# Varying a minibinder against a helix-hairpin-helix protein

The target was a helix-hairpin-helix domain-containing protein from Bacillota.

Target sequence: MENEKEQLIDRTLYKRIKAMNRTEMEQFVQNVYAQGYGAAESQSIDYDSLKADIATIKGIGESRLQQIIAVIDKHIANTDDERG

Starting binder: SQSLADLKEMIILLKFVRYLHRNLERLFELIIEDGDDEEAKEAVRQFAEALGQFVEALQALAERFPNSPFAQHVLRVVKRIKRRMEEIEEELNQ

A model of the two together, with the target as the first chain:
Amino acid sequence: MENEKEQLIDRTLYKRIKAMNRTEMEQFVQNVYAQGYGAAESQSIDYDSLKADIATIKGIGESRLQQIIAVIDKHIANTDDERG
Amino acid sequence: SQSLADLKEMIILLKFVRYLHRNLERLFELIIEDGDDEEAKEAVRQFAEALGQFVEALQALAERFPNSPFAQHVLRVVKRIKRRMEEIEEELNQ
């Protein structure tokens, strides 16, 4: 399984960023968010789709559903630790 | 209770905030390599300010769910990122 690594600022992008004013910087960051830059958006969309599909299963009790959601939440929390 | 839509929003924001935070650290490393340049320091401040907007949005969302273990984790991450942003600003002013 290949983990998708996020691209960090390289020296070419750094030179562009250094030349930006505040408005350009805000627009740059907003554009990155809008374009879904990085792995987090793809993974979150897939994860949300999985949870939504589980919620539609007939016969699954609310207690069992909440237990499943809690397990998923715990996995997300454990994998999002800040490591430089 | 926390809905799936709110959880999805928190996951997306958390991952984006962590991504921006790692890029802030990289930008700060590049400034150190290039020496003290006021234009470069201002770029770090502007990037940190943009990150701060998303950090505040994430914090506000997580605070709506105080009994959620995931939201509590998010708030711990927010606190660490804010502390690191303050440290970077202090170093830029030395």

All structures here, and all verdicts on whether binding rose, fell or held steady, came from computation rather than measurement.

## Around the target's Lys18, Tyr33 and Ile69

The first variant, E39D, shortened an acidic side chain in the binder's second helix. The starting design could not be placed reliably on the target, so the contacts of Glu39 were unknown. Predicted affinity stayed about the same, and the substitution was dropped. Asp39 only grazed the target's Lys18, probably too lightly for their opposite charges to matter.

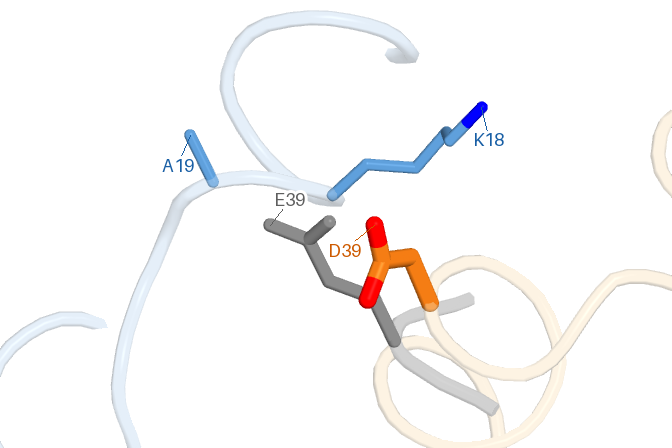
E39D near the target's Lys18 and Ala19, with the old side chain gray, the new one orange and target residues blue. Here and below, any dashes link polar atoms that lie close in one sampled model; a bond that most other predictions lack is treated as absent in the text.

L13Q put a polar amide in place of a first-helix leucine whose contacts were likewise unknown. This variant was predicted to bind more tightly and became the running best. Gln13 made only faint contact with the target's Tyr33, which does little to explain the gain.

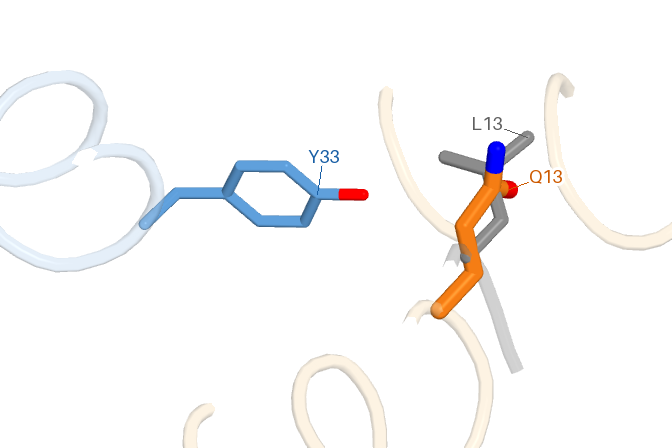
L13Q beside the target's Tyr33.

Next, Q2V replaced a glutamine in the binder's N-terminal loop that had no lasting contact with the target. It was expected to enhance affinity greatly and was carried forward. Val2 merely brushed the target's Gln66, Ile69 and Asp73. Elsewhere, binder Lys8 gained a hydrogen bond to target Ser44, and binder Phe16 traded target Val32 for Tyr37, so the benefit may have come from a reseating of the first helix.

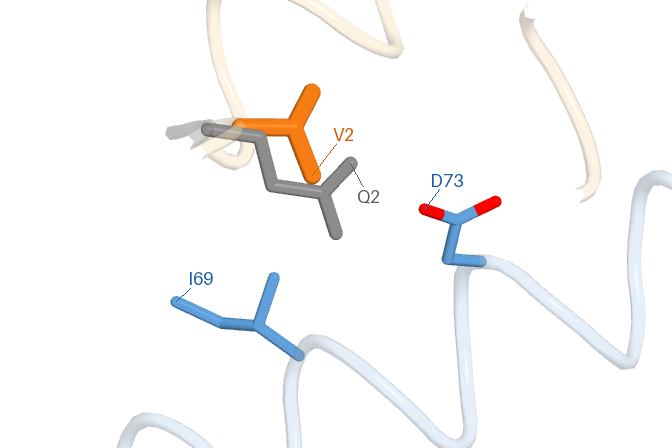
Q2V with the target's Ile69 and Asp73.

## The target's Tyr37 and Ile17

E9F and Q13V came together. Binder Glu9 had lain against target Tyr37 and hydrogen-bonded to it, while Gln13 had skimmed the target's Tyr33 and Tyr37. The pair was predicted to bind far more weakly and was discarded. Phe9 still met Tyr37 but could not form the hydrogen bond, and Val13 only grazed Tyr33. Losing that bond is a plausible cause, though neither substitution was tested alone.

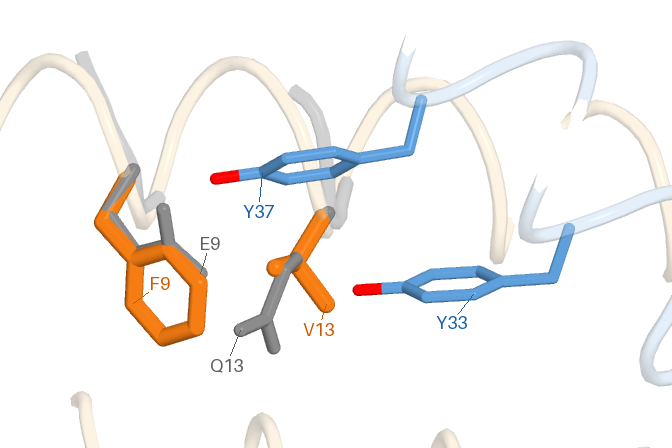
E9F and Q13V beside the target's Tyr33 and Tyr37.

A43F enlarged a second-helix alanine that rested against target Ile17. Predicted affinity fell sharply, so alanine stayed. Phe43 reached the target's Met25 and Phe28 as well as Ile17, but first-helix contacts shifted: among other changes, binder Lys8 lost target Ser44 and binder Leu20 lost target Val29. The ring may have wedged apart surfaces that fitted closely around a methyl group.

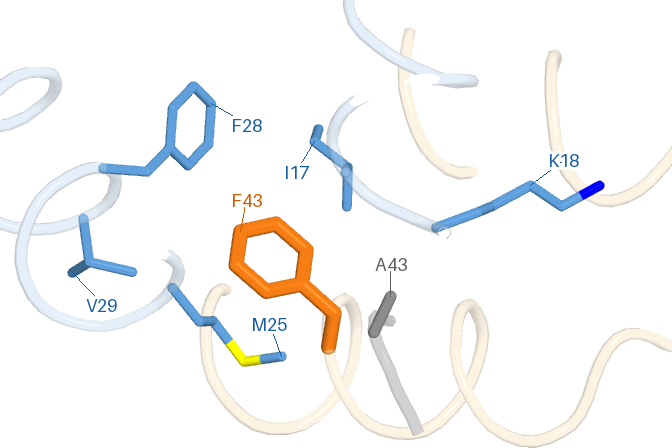
A43F among the target's Ile17, Met25 and Phe28.

## The third helix and its preceding loop

F70W changed a binder residue that leaned on the target's Ile76 and Ala77 and made a backbone hydrogen bond to its Asp73. Affinity was expected to change little, and the running best stood. Trp70 kept those contacts and added target Asp80, suggesting that the smaller ring already covered the useful surface.

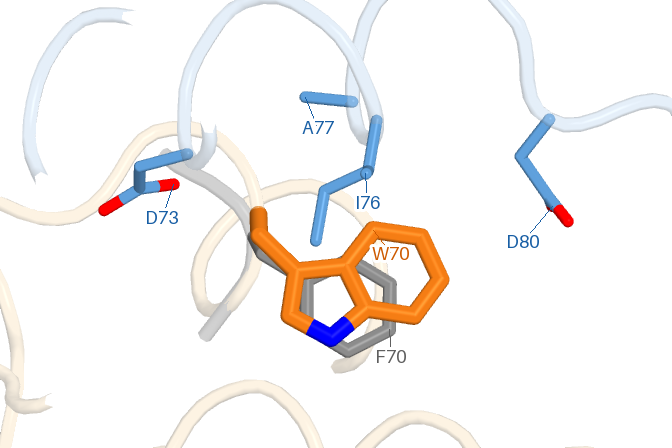
F70W with the target's Asp73, Ile76, Ala77 and Asp80.

In the preceding loop, S68K replaced a serine hydrogen-bonded to target Asp73. The variant was predicted to bind more weakly and was set aside. Despite its complementary charge, Lys68 hardly engaged Asp73. A short hydroxyl in the right place probably suited this spot better than a long, flexible amine.

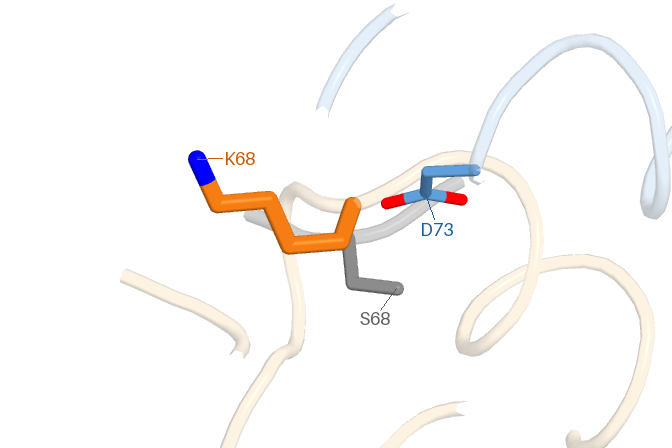
S68K beside the target's Asp73.

## Along the first helix

F16A and I31A trimmed two binder side chains. Phe16 had covered the target's Tyr33, Gly36, Tyr37 and Ala40, whereas Ile31 had scarcely reached its Tyr14. Together they were expected to enhance affinity greatly, and both joined the running best.

Ala16 still met Tyr33 and Tyr37, and Ala31 remained marginal. The binder's Leu4, Gln13 and Lys15 gained contacts with the target's Lys51, Tyr37 and Ala40, respectively, although binder Lys8 lost its hydrogen bond to target Ser44 and binder Ala43 left target Ile17. Less bulk at position 16 may have let the helix settle, but the credit belongs to the pair.

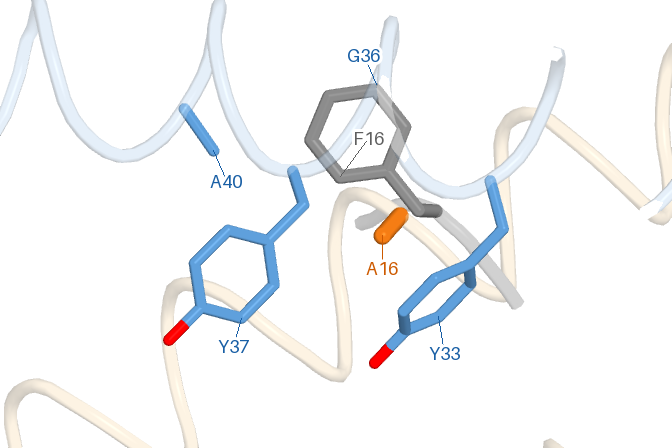
F16A against the target's Tyr33, Gly36, Tyr37 and Ala40.

L7H altered a leucine lying against the target's Asp73 and Ile76. Much weaker binding was predicted, and leucine was retained. His7 hydrogen-bonded to Asp73 but lost Ile76, while binder Leu4 came away from the target's Tyr47 and Ile72. The new bond, even with a salt bridge from binder Lys8 to target Asp48, apparently could not repay the lost hydrophobic packing.

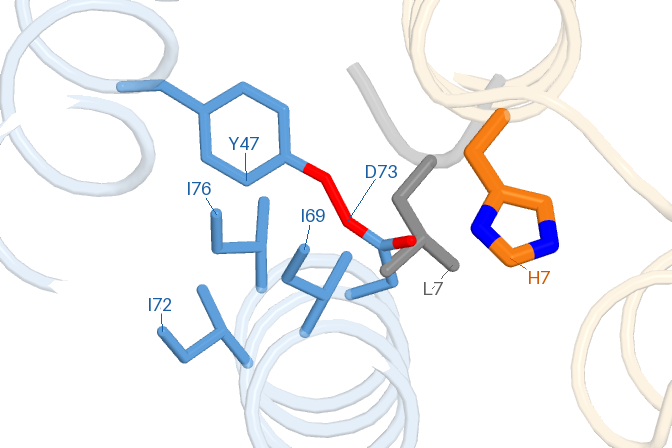
L7H near the target's Tyr47, Ile72, Asp73 and Ile76.

## The target's Arg22, N-terminal loop and Gly36

E49D shortened a second-helix glutamate that formed a salt bridge with target Arg22. It left predicted affinity essentially unchanged and was not adopted. Asp49 made the same bridge, so either acid seemed able to reach the flexible arginine.

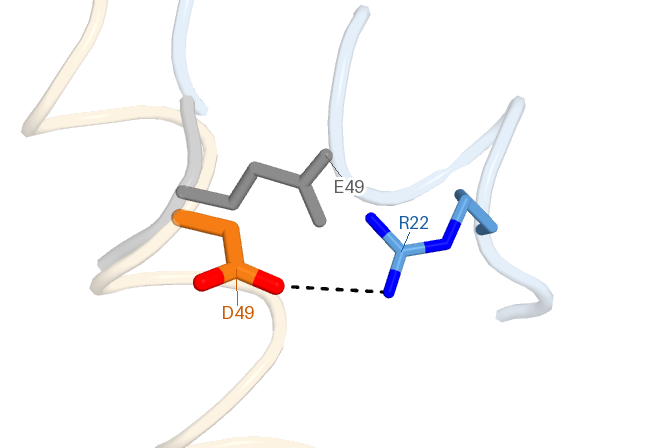
E49D beside the target's Arg22.

L4I was paired with Y19F. Binder Leu4 had nestled among the target's Tyr47, Lys51, Ile69 and Ile72. Binder Tyr19 had touched the target's Glu6, Leu8, Val32 and Gly36, hydrogen-bonding to its Gln35 and Gln7 backbone. The variant was predicted to bind about as well, leaving the running best in place. Ile4 lost only Ile69, and Phe19 lay against Val32, Gln35 and Gly36 without the hydrogen bonds. Those bonds may have been worth little more than bonds to water.

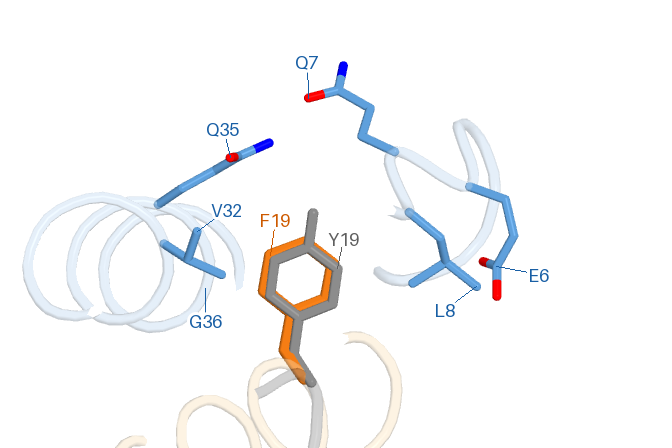
Y19F with the target's Gln7, Val32, Gln35 and Gly36.

A16W and R22Y introduced aromatic rings. Binder Ala16 had contacted the target's Tyr33 and Tyr37, while binder Arg22 had formed a salt bridge with target Glu6 and touched target Leu8. The combination was expected to reduce affinity and was dropped. Trp16 met Tyr33 and hydrogen-bonded to the backbone of target Gly36 but lost Tyr37, and Tyr22 found no stable partner. Renewed crowding, the missing salt bridge or both could have been responsible.

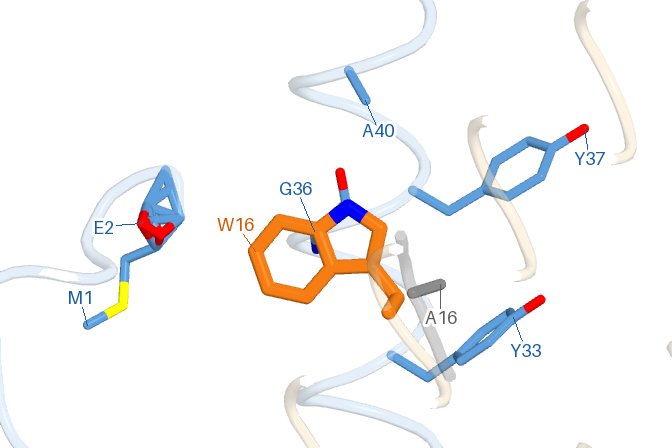
A16W near the target's Tyr33, Gly36, Tyr37 and Ala40.

## Along the target's helix from Glu26 to Glu41

D37W and A50M replaced a loop aspartate salt-bridged to target Lys18 and a second-helix alanine touching target Val29. No clear change in affinity was predicted, and neither was kept. Trp37 made no consistent contact, while Met50 held Val29 and added target Glu26. Binder Asp34 also lost its salt bridge to target Arg11, so extra packing may have offset lost charge pairing.

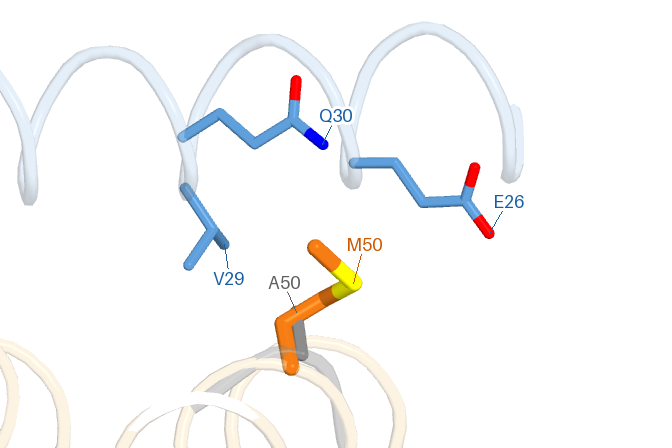
A50M with the target's Glu26, Val29 and Gln30.

I12L came with P69A. Binder Ile12 had sat against the target's Tyr37, Ala40 and Glu41, and binder Pro69 against its Asp73 and Lys74. Expected affinity held steady, as did the running best. Leu12 kept the same partners, while Ala69 exchanged the proline's packing for a backbone hydrogen bond to Asp73, perhaps an even trade.

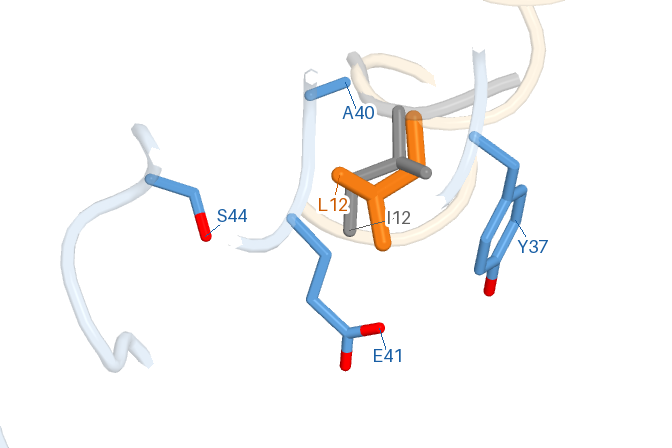
I12L beside the target's Tyr37, Ala40 and Glu41.

F54D and R80E added negative charge to the binder. Phe54 had spanned the target's Val29, Gln30 and Tyr33, and Arg80 had just brushed its Glu82. This variant was predicted to bind with similar strength and was not carried forward. Asp54 retained only Tyr33, and Glu80 had no regular partner, suggesting that the lost contacts contributed little.

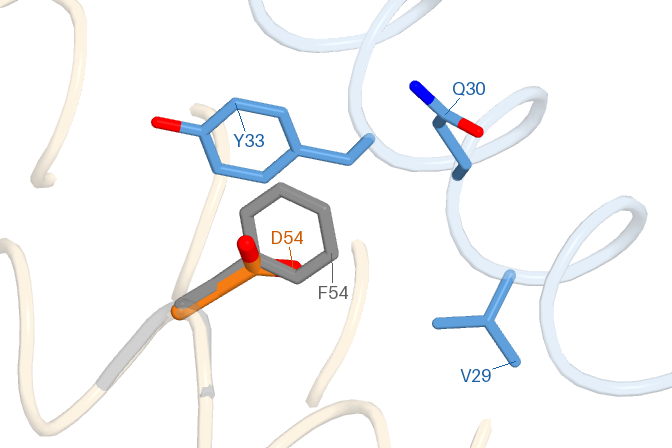
F54D against the target's Val29, Gln30 and Tyr33.

Y19N and F54K removed two binder rings: Tyr19, which linked the target's N-terminal loop to the helix around its Gln35, and Phe54, which covered its Val29, Gln30 and Tyr33. Predicted affinity was again about level, so both rings stayed. Asn19 only grazed target Val32, while Lys54 kept Tyr33 and hydrogen-bonded to Gln30. Perhaps that bond compensated, or Tyr19 mattered less than its contacts implied.

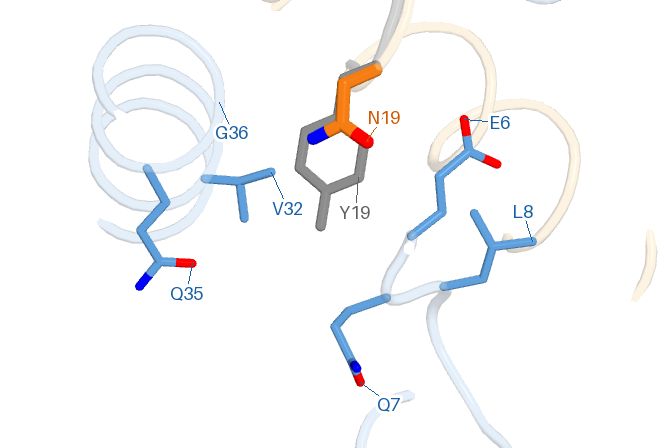
Y19N with the target's Gln7, Leu8, Val32 and Gln35.

## The binder's loops and central helical face

S3Y and S68N changed two binder loop serines. Ser3 had lightly touched target Ile69, and Ser68 had hydrogen-bonded to target Asp73. Weaker binding was predicted, and the serines remained. Neither new residue held a contact with the target. As with S68K, losing the Asp73 bond probably hurt, though Tyr3 may have contributed, since the binder's nearby Leu4 and Leu7 lost the target's Ile72 and Ile76, respectively.

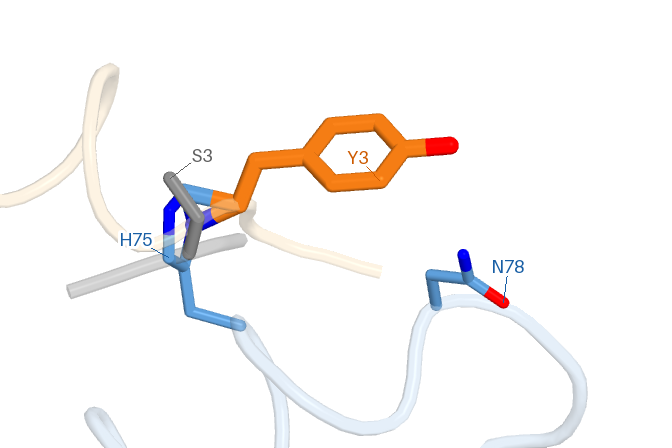
S3Y with the target's His75 and Asn78.

I12L returned alongside F54L, changing the binder residues that lay on the target's Tyr37, Ala40 and Glu41 and on its Val29, Gln30 and Tyr33, respectively. The pair was expected to preserve affinity and did not displace the running best. Leu12 matched the isoleucine's contacts and Leu54 kept only Tyr33, a further hint that position 54 did not need a ring.

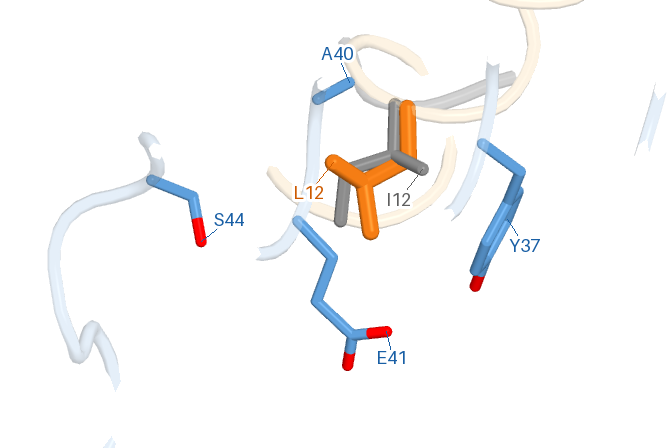
I12L among the target's Tyr37, Ala40, Glu41 and Ser44.

## The whole interface

The best design overall carried Q2V, L13Q, F16A and I31A. It had a confidently modelled interface and was predicted to bind far more tightly than the start.

Final binder: SVSLADLKEMIIQLKAVRYLHRNLERLFELAIEDGDDEEAKEAVRQFAEALGQFVEALQALAERFPNSPFAQHVLRVVKRIKRRMEEIEEELNQ

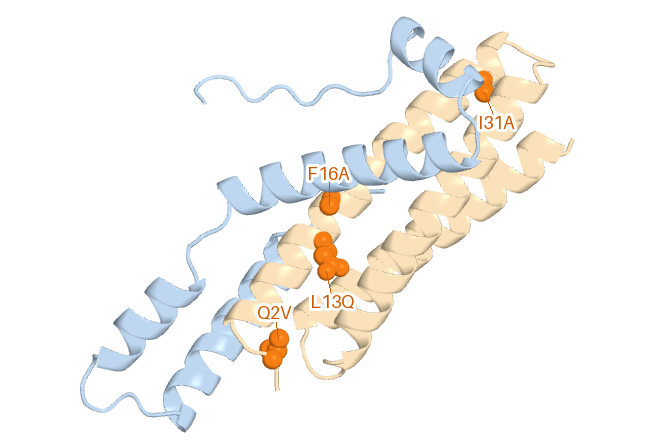
The final complex, with the target pale blue, the binder pale orange and the side chains changed from the start as orange spheres.

The predictions favored a long first helix lying closely along the target. At one end, that meant aliphatic side chains at binder positions 4 and 7, facing the target's Tyr47, Ile72 and Ile76, with valine nearby at position 2. Around the target's Tyr33 and Tyr37, the favored binder had a hydrogen-bonding Glu9, a polar Gln13 and a small Ala16, though the evidence for positions 9 and 16, like that for Ala31 and the salt-bridging Arg22, came from paired substitutions.

Beyond that helix, the predictions favored a small residue at binder position 43 and a serine at 68 to bond with target Asp73. Binder positions 19 and 54 accepted varied chemistry, while 12, 49 and 70 tolerated close relatives. The changes to avoid were bulky rings at 43 and probably 16, histidine in place of Leu7, and longer side chains at 68, even where they offered new contacts or a complementary charge.